The target is a Divergent AAA domain protein from Bacteroidales.

Target sequence: MSLVSTLKNNVLSLKEIMERLSLTGRDNFITGYLNPAMKDGLIEQTHPENPKHPKQKYRLTDKGKDLLKQ

Starting minibinder sequence: MSARSIIAAAILAFLLAGGDFDEDNSDEEAREAKYIKFFARLLRLNKKRKGEDPFADKFVRKLERFLRLAEERLRRARRRRK

A model of the two together, with the target as the first chain:
């Protein structure tokens, strides 16, 4: 069965996120939403040592998952 | 913690929960109700920021479309159960 029910091990790239949302304006999404979420500790990068890593992906932190529990 | 960071986290959670709908069971009604809750919450948070910048306004309009789509899918799922 899938890991989707826990959401702990899934990651998405910025491209995948933007495509799923049908949005343009990567820079506006990064500065307006993604960066604040990382600063608040809700989202983390898989390659934090190189923020511009070509294979960079994003996931929820435990803090982010706890905040969003329904 | 800012409203934008909560919105971003909610978007990521929604997408990671399988926004593509391919791995859920046949319980379409429960899935669409979950999306309606997420999109409604995102809209509520974003409406307080209306007019702050052009990106936020466009983002709200896309969320509104997704909410309407989820609501229509829920109505169809409920009719199909009969």
């Amino acid at each position: 069965m899938s890991l989707v029910s826990t959401l702990k091990n899934n990651v998405l790239s910025l491209k995948e996120i933007m495509e799923r949302l049908s949005l343009t304006g990567r820079d506006n999404f990064i500065t307006g939403y993604l960066n604040p979420a990382m600063k608040d500790g809700l989202i983390e990068q898989t390659h934090p040592e190189n923020p511009k890593h070509p294979k960079q992906k994003y996931r929820l932190t435990d803090k982010g998952k706890d905040l969003l529990k329904q | 913690m800012s409203a934008r960071s909560i919105i971003a986290a909610a978007i990521l959670a929604f997408l990671l929960a399988g926004g593509d709908f391919d791995e859920d069971n046949s319980d379409e009604e429960a899935r669409e109700a979950k999306y309606i809750k997420f999109f409604a919450r995102l809209l509520r948070l974003n409406k307080k920021r209306k007019g702050e910048d052009p990106f936020a306004d466009k983002f709200v309009r896309k969320l509104e479309r997704f909410l309407r789509l989820a609501e229509e899918r829920l109505r169809r799922a409920r009719r199909r159960r009969k």

All structures here are predicted, and every verdict on binding is computed from their interfaces rather than measured.

## Variant 1: A9Q+L16Y+G18K

In the starting design, the first parent, binder Ala9 packs against target Leu42, and binder Leu16 against target Asn10, Val11, Leu12 and Leu60. Binder Gly18 makes no steady contact. With all three replaced, predicted binding is much weaker, and no reliable pose emerges. Polar or bulkier groups may fit these largely nonpolar sites poorly, but the effects cannot be separated.

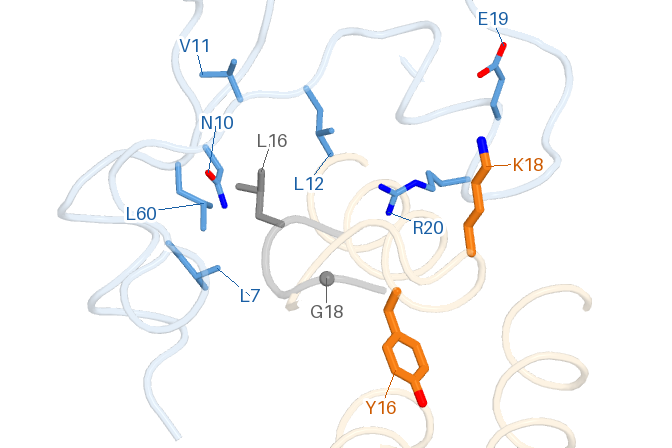
L16Y and G18K, overlaid on the parent's pose near target Asn10, Val11, Leu12 and Leu60, with old side chains gray, new ones orange and target residues blue. These views use one predicted model apiece and draw its polar contacts as dashes; only those that persist from model to model count as bonds in the text.

## Variant 2: R4P+F59I

Binder Arg4, early in helix 1, lies against target Gly32 and Tyr33, while Phe59 in helix 3 meets target Leu23 and Tyr33. The pair of substitutions is predicted to be deleterious, leaving the pose uncertain. Proline could disturb the helix, or isoleucine could lack the reach of the aromatic ring.

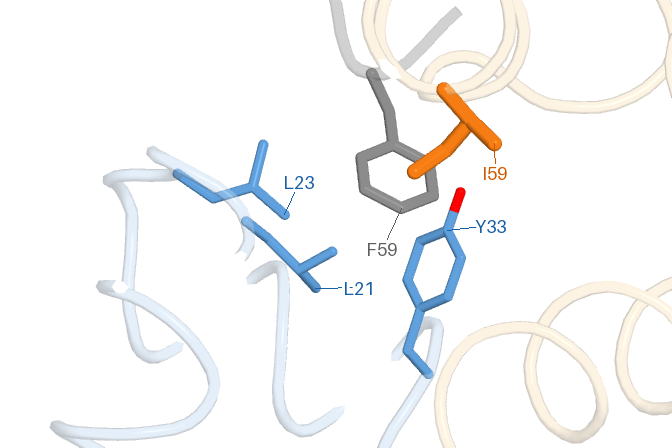
F59I beside target Leu21, Leu23 and Tyr33.

## Variant 3: L12K

Binder Leu12, in helix 1, nestles among target Leu12, Ile17, Ile43, Arg59 and Leu60. Lysine here makes predicted binding much weaker, and the complex cannot be modelled with confidence. The likely reason is the cost of burying a charge in a mostly hydrophobic pocket.

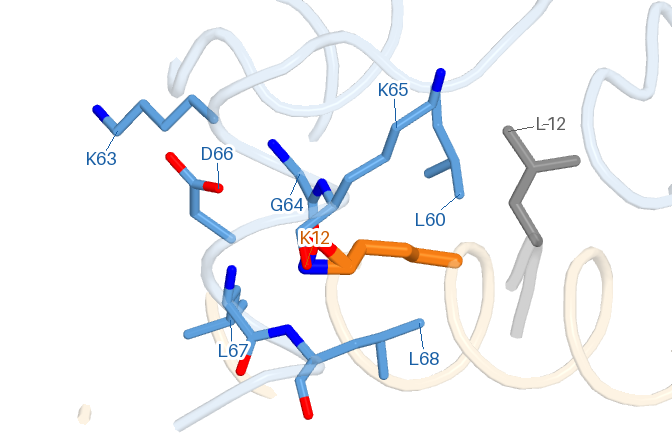
L12K with target Leu60 and the stretch from Lys63 to Leu68.

## Variant 4: F38Y+F66V

Binder Phe38, in helix 2, has no steady partner, and Phe66, in helix 3, rests on target Leu21. The combination is predicted to be neutral, so the parent stays. Tyr38 reaches target Leu68, while Val66 only grazes Leu21. Binder Leu15 picks up Leu21, and binder Asp20 loses its salt bridge to target Arg20. Gains and losses may simply cancel.

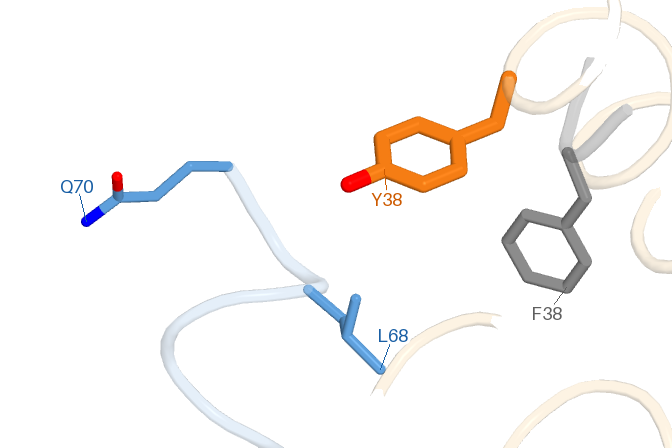
F38Y near target Leu68 and Gln70.

## Variant 5: G18I

Binder Gly18 sits in helix 1 without a steady target contact. With isoleucine in its place, predicted binding is much stronger, and this variant becomes the parent.

Ile18 makes no steady contact either, so the effect appears indirect. Replacing flexible glycine with a hydrophobic residue may steady the helix or its packing within the binder. Binder Leu15 now meets target Leu21, binder Leu16 meets target Leu7, and binder Tyr35 meets target Leu3. Some contacts disappear, including the salt bridge from binder Asp20, which therefore seems dispensable.

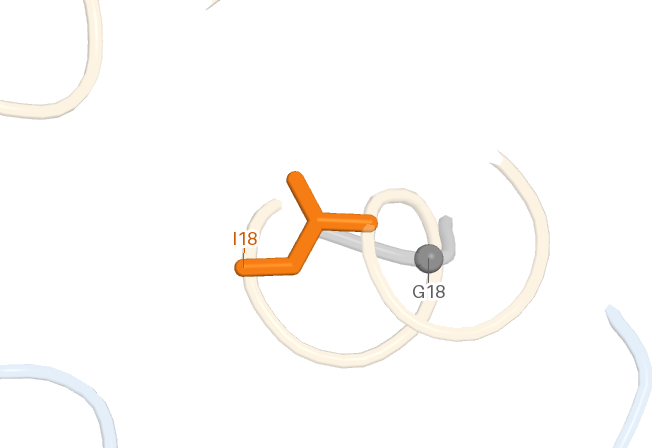
G18I, with no target residue close enough to be drawn.

## Variant 6: R4T+L15D+K34I

Binder Arg4 touches target Tyr33, and binder Leu15 lies against target Leu12, Ile17, Arg20 and Leu21. Lys34, in the binder's helix 2, brushes target Met1 and Leu3. This set is predicted to be strongly deleterious and yields no dependable pose. A carboxylate in the hydrophobic site of Leu15 is a plausible cause, though the other substitutions may contribute.

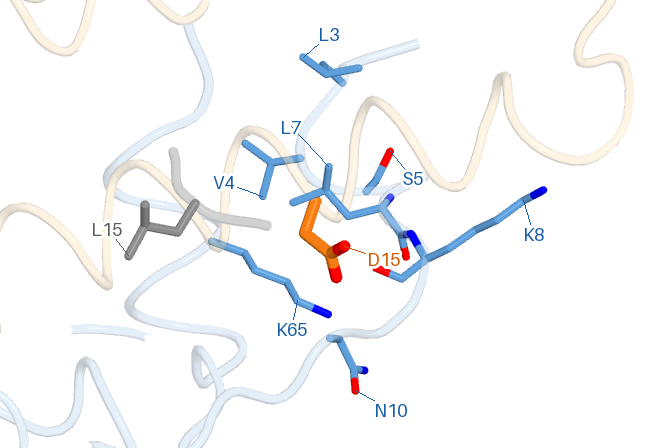
L15D, overlaid on the parent's pose, with target residues including Leu3, Val4, Leu7 and Lys8.

## Variant 7: A17N+R49E+K62R

Binder Ala17 lightly touches target Leu3 and Leu7, and binder Arg49 has no steady partner. Lys62, in the binder's helix 3, packs against target Leu21 and hydrogen-bonds to the backbone of target Arg20. Predicted binding is much weaker for this variant.

Arg62 shifts to target Leu23, and Asn17 and Glu49 make no steady contact. Binder Tyr35 and Phe38 leave target Leu3, and binder Leu16 leaves target Leu7. Helix 3 gains contacts, but they apparently cannot make up for loosening the other side of the interface.

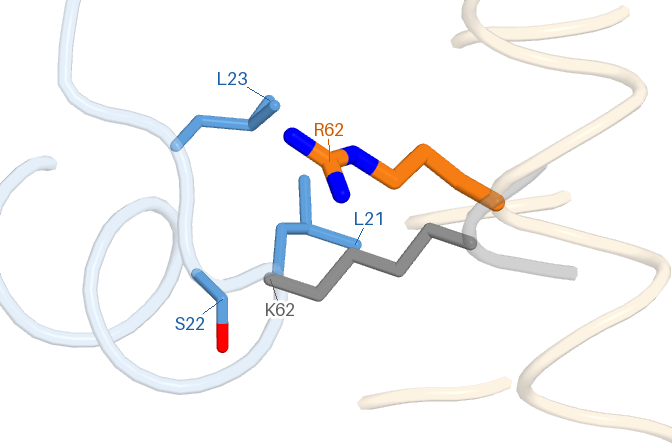
K62R near target Leu21, Ser22 and Leu23, with the parent overlaid on the variant's pose.

## Variant 8: R44L+R49V+D53L

Binder Arg44 grazes target Gln70, and binder Arg49 makes no steady contact. Asp53, in a binder loop, packs against target Tyr33 and hydrogen-bonds to it. Exchanging these charges for hydrophobic groups is predicted to be strongly deleterious.

None of the new residues engages the target, and binder Arg41 loses its hydrogen bond to the backbone of target Leu67. Leucine cannot replace the hydrogen bond of Asp53, which may account for part of the decline.

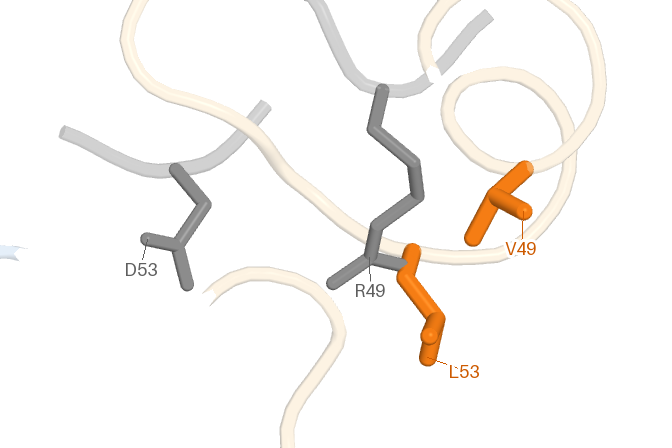
D53L and R49V, with the parent overlaid on the variant's pose and no target residue near enough to draw.

## Variant 9: M1P+I11V

Binder Met1 lies against target Asp40 and Leu42, and Ile11, in helix 1, against target Leu21. Predicted binding is stronger with the two substitutions, and both pass into the new parent.

Pro1 keeps only Asp40, and Val11 retains Leu21. Binder Phe55 now also packs against Leu21, and binder Lys58 hydrogen-bonds to its backbone. The smaller valine may let helix 3 settle closer, or proline may order the terminus; neither is tested alone.

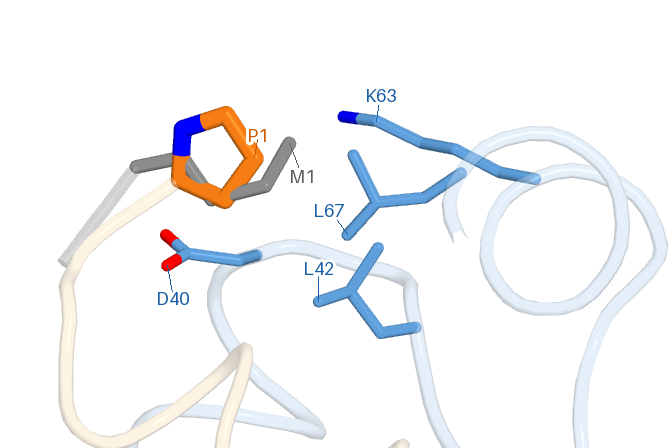
M1P near target Asp40, Leu42, Lys63 and Leu67.

## Variant 10: A8G

Binder Ala8, in helix 1, packs against target Tyr33. Removing its methyl group leaves predicted binding essentially unchanged, and the parent is kept. Gly8 only skims target Tyr33, Ala37 and Ile43, while binder Val11 gains target Phe29 and binder Leu12 gains target Ile17. These small adjustments may offset the lost packing.

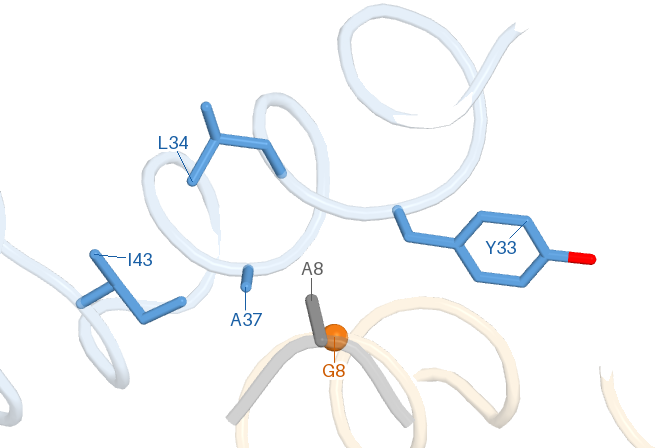
A8G among target Tyr33, Leu34, Ala37 and Ile43.

## Variant 11: L12V+A13V

Binder Leu12 contacts target Leu12, Ile43, Tyr58, Arg59 and Leu60. Its neighbor Ala13 only brushes target Leu7, Leu60 and Leu68. With valine at both positions, predicted binding is much weaker.

Val13 packs against target Val4, Leu60 and Leu68, but Val12 retains only Ile43. Valine is probably too short for the pocket at position 12, and two adjacent beta-branched residues may also strain the helix.

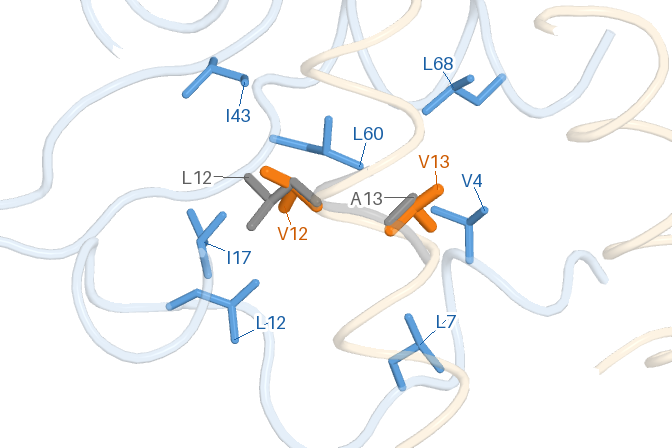
L12V and A13V with target Val4, Leu12, Ile43, Leu60 and Leu68.

## Variant 12: F38N+R41S

In the binder's helix 2, Phe38 packs against target Leu3 and Val4, while Arg41 touches target Gln70 and hydrogen-bonds to the backbone of target Leu67. The double substitution is predicted to be strongly deleterious. Neither Asn38 nor Ser41 holds a steady contact, which suggests that short polar side chains cannot bridge from this helix to the target.

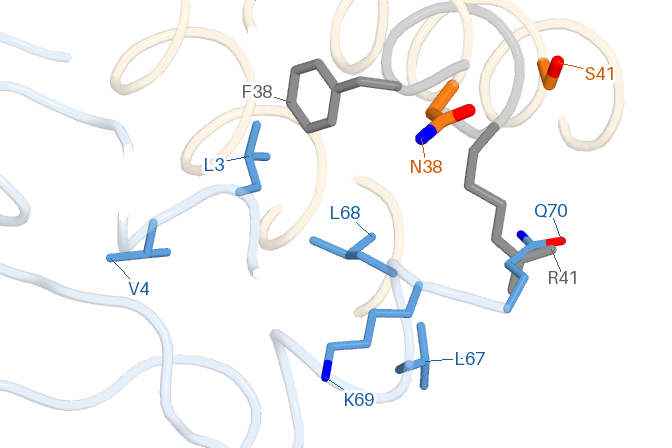
F38N and R41S near target Leu3, Val4, Leu67 and Gln70.

## Variant 13: S5A+I7V+A9L

Binder Ser5 packs against target Ala37 and Asp40 and hydrogen-bonds to the latter. Further along helix 1, Ile7 touches target Tyr33, and Ala9 touches target Leu42. Together the substitutions are predicted to be beneficial, and the variant becomes the parent.

Ala5 gives up the hydrogen bond but adds target Pro36, and Val7 keeps Tyr33. Leu9 extends across target Leu42, Gly64, Leu67 and Leu68, while binder Ala13 and Leu16 settle against target Leu60. Fuller hydrophobic packing at position 9 is an attractive explanation, although the credit belongs to the set.

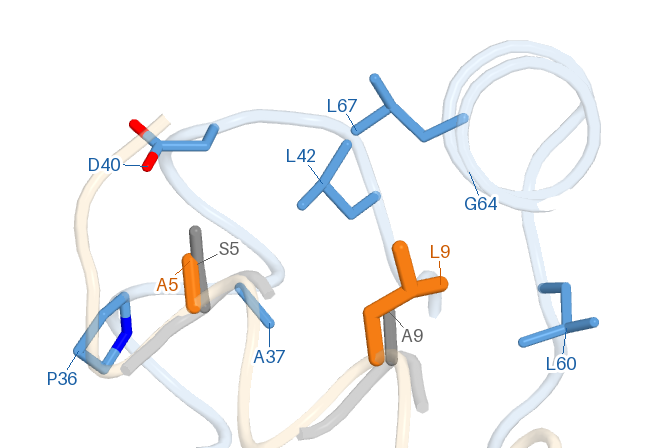
S5A and A9L with target Pro36, Ala37, Asp40, Leu42, Gly64 and Leu67.

## Variant 14: R4P

Binder Arg4 now lies against target Gly32, Tyr33 and Pro36. Proline alone is predicted to be neutral and is not carried forward. Pro4 keeps Tyr33 and Pro36, and the first turn of a helix often tolerates proline. This points toward F59I as the liability in variant 2, although the parent differs.

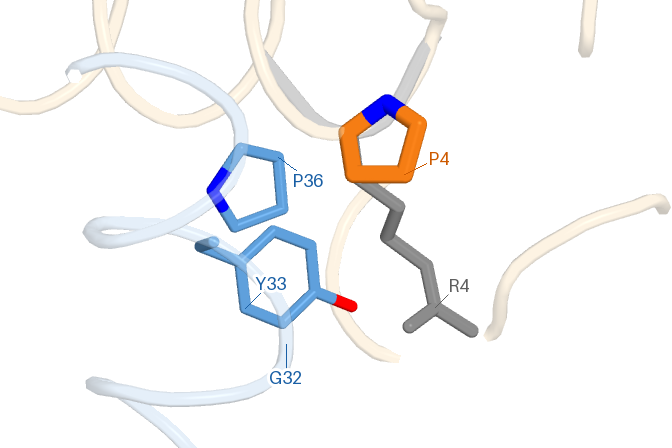
R4P beside target Gly32, Tyr33 and Pro36.

## Variant 15: A17L+K62Q+R65K

Binder Ala17 grazes target Leu3 and Leu7, binder Lys62 grazes target Arg20, and binder Arg65 has no steady partner. Predicted binding is weaker after these substitutions.

Leu17 packs against both target leucines, while Gln62 and Lys65 make no steady contact. However, binder Ala13 loses target Leu60, and binder Asp20 loses target Leu7 and a hydrogen bond to the backbone of target Lys8. The added bulk may displace its neighbors.

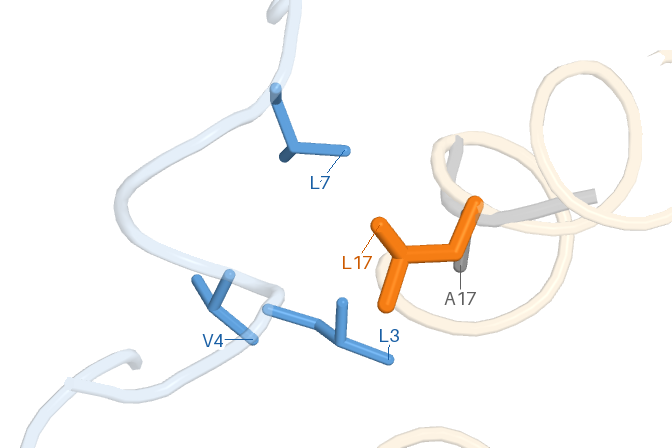
A17L near target Leu3, Val4 and Leu7.

## Variant 16: L15A+D22E+L63M

Binder Leu15 contacts target Leu12, Ile17, Arg20 and Leu21, whereas binder Asp22 and Leu63 have no steady partners. The variant is predicted to be strongly deleterious.

Ala15 loses target Leu12 but keeps the others and forms a backbone hydrogen bond with Arg20. Glu22 and Met63 remain off the interface. Alanine probably underfills the site, although effects within the binder cannot be excluded.

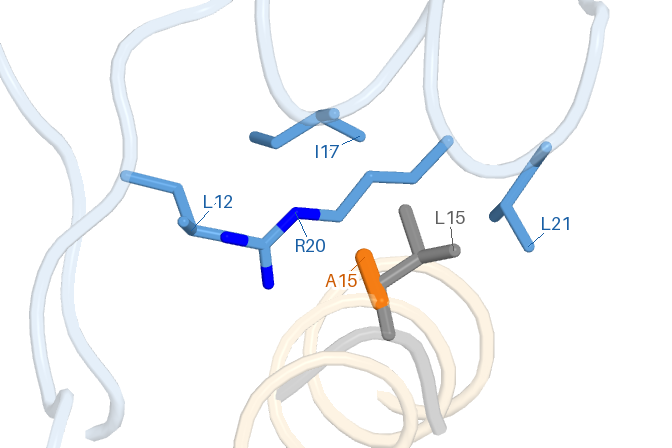
L15A with target Leu12, Ile17, Arg20 and Leu21.

## Variant 17: K34L

Binder Lys34 packs against target Leu3. Changing it to leucine makes predicted binding much weaker. Leu34 still touches Leu3, while binder Ala13 loses target Leu60 and binder Leu16 loses target Leu7. The contacts do not readily explain so large an effect. Isoleucine at this position may likewise have contributed to the result of variant 6.

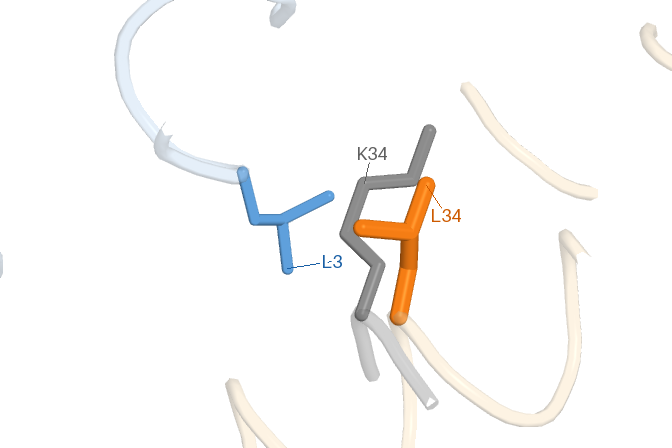
K34L beside target Leu3.

## Variant 18: L15A+A30E+K62Q

The parent's Leu15 lies against target Leu12, Ile17, Arg20 and Leu21, its Ala30 makes no steady contact, and its Lys62 skims target Arg20. Here predicted binding is weaker.

Ala15 retains only Arg20, with a backbone hydrogen bond. Gln62 bonds to the backbone of target Leu21, and Glu30 stays off the interface. Both variants containing L15A decline, which supports a need for a larger hydrophobic residue there.

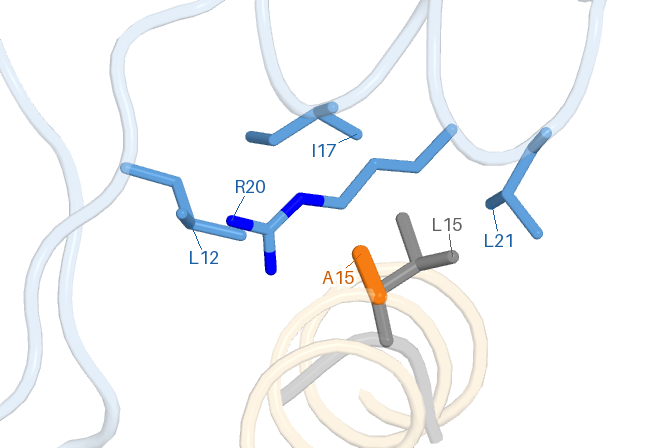
L15A among target Leu12, Ile17, Arg20 and Leu21.

## Variant 19: A13V+D20Q+K62Q

Binder Ala13 touches target Leu60, and binder Lys62 grazes target Arg20. Binder Asp20 packs against target Leu7 and Lys8 and hydrogen-bonds to the backbone of target Lys8 and Asn9. These substitutions are predicted to be strongly deleterious.

Val13 adds target Leu68, Gln20 trades the bond to Asn9 for one to target Thr6, and Gln62 makes no steady contact. Binder Leu16 loses target Val11 and Leu60, perhaps crowded out by the valine. A13V and K62Q each appear only in declining variants, but never alone.

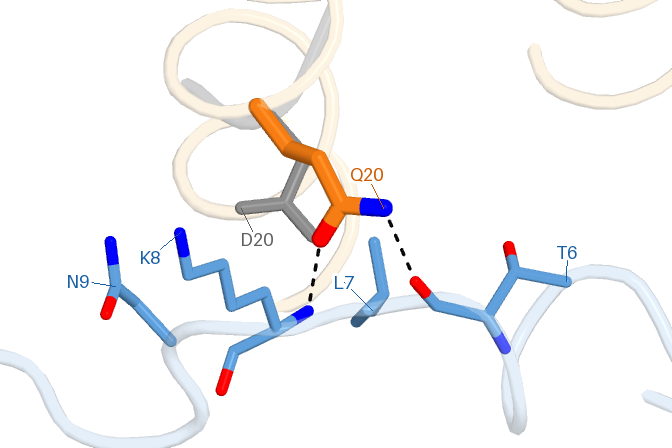
D20Q near target Thr6, Leu7, Lys8 and Asn9.

## The final design

The best design is variant 13, which carries M1P+S5A+I7V+A9L+I11V+G18I. Its predicted binding is much stronger than that of the starting design, and its interface is modelled with confidence.

Final sequence: PSARAIVALAVLAFLLAIGDFDEDNSDEEAREAKYIKFFARLLRLNKKRKGEDPFADKFVRKLERFLRLAEERLRRARRRRK

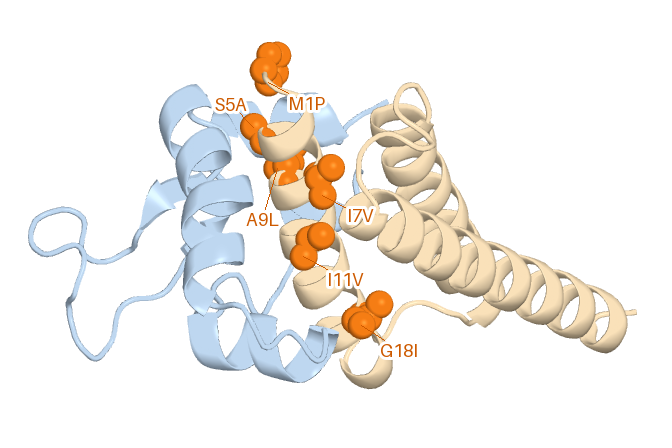
The final complex, with the target pale blue, the binder pale orange and side chains that differ from the start as orange spheres.

The predictions favor a hydrophobic face on binder helix 1, with leucine at positions 9, 12, 15 and 16. Leu12 occupies the pocket around target Ile43 and Leu60, Leu9 covers target Leu42, Leu67 and Leu68, Leu15 meets target Ile17 and Leu21, and Leu16 reaches target Leu7 and Val11. Small residues at binder positions 5, 13 and 17 accompany this face, and isoleucine is preferred to glycine at 18, apparently for indirect reasons.

Around this core, the favored design places Tyr35 and Phe38 against target Leu3, and Phe55 against target Leu21, Phe29 and Tyr33. It keeps Lys34, along with hydrogen bonds from Asp20 to the target's Lys8 and Asn9 backbone, from Arg41 to the target's Leu67 backbone, and from Asp53 to target Tyr33. Binder positions 4 and 8 tolerate proline and glycine, respectively.

The predictions argue against lysine at binder position 12 and leucine at 34. Less directly, they disfavor shortening Leu12 or Leu15, charging position 15, enlarging Ala13 or Ala17, and stripping the side-chain contacts from positions 38, 41 and 53.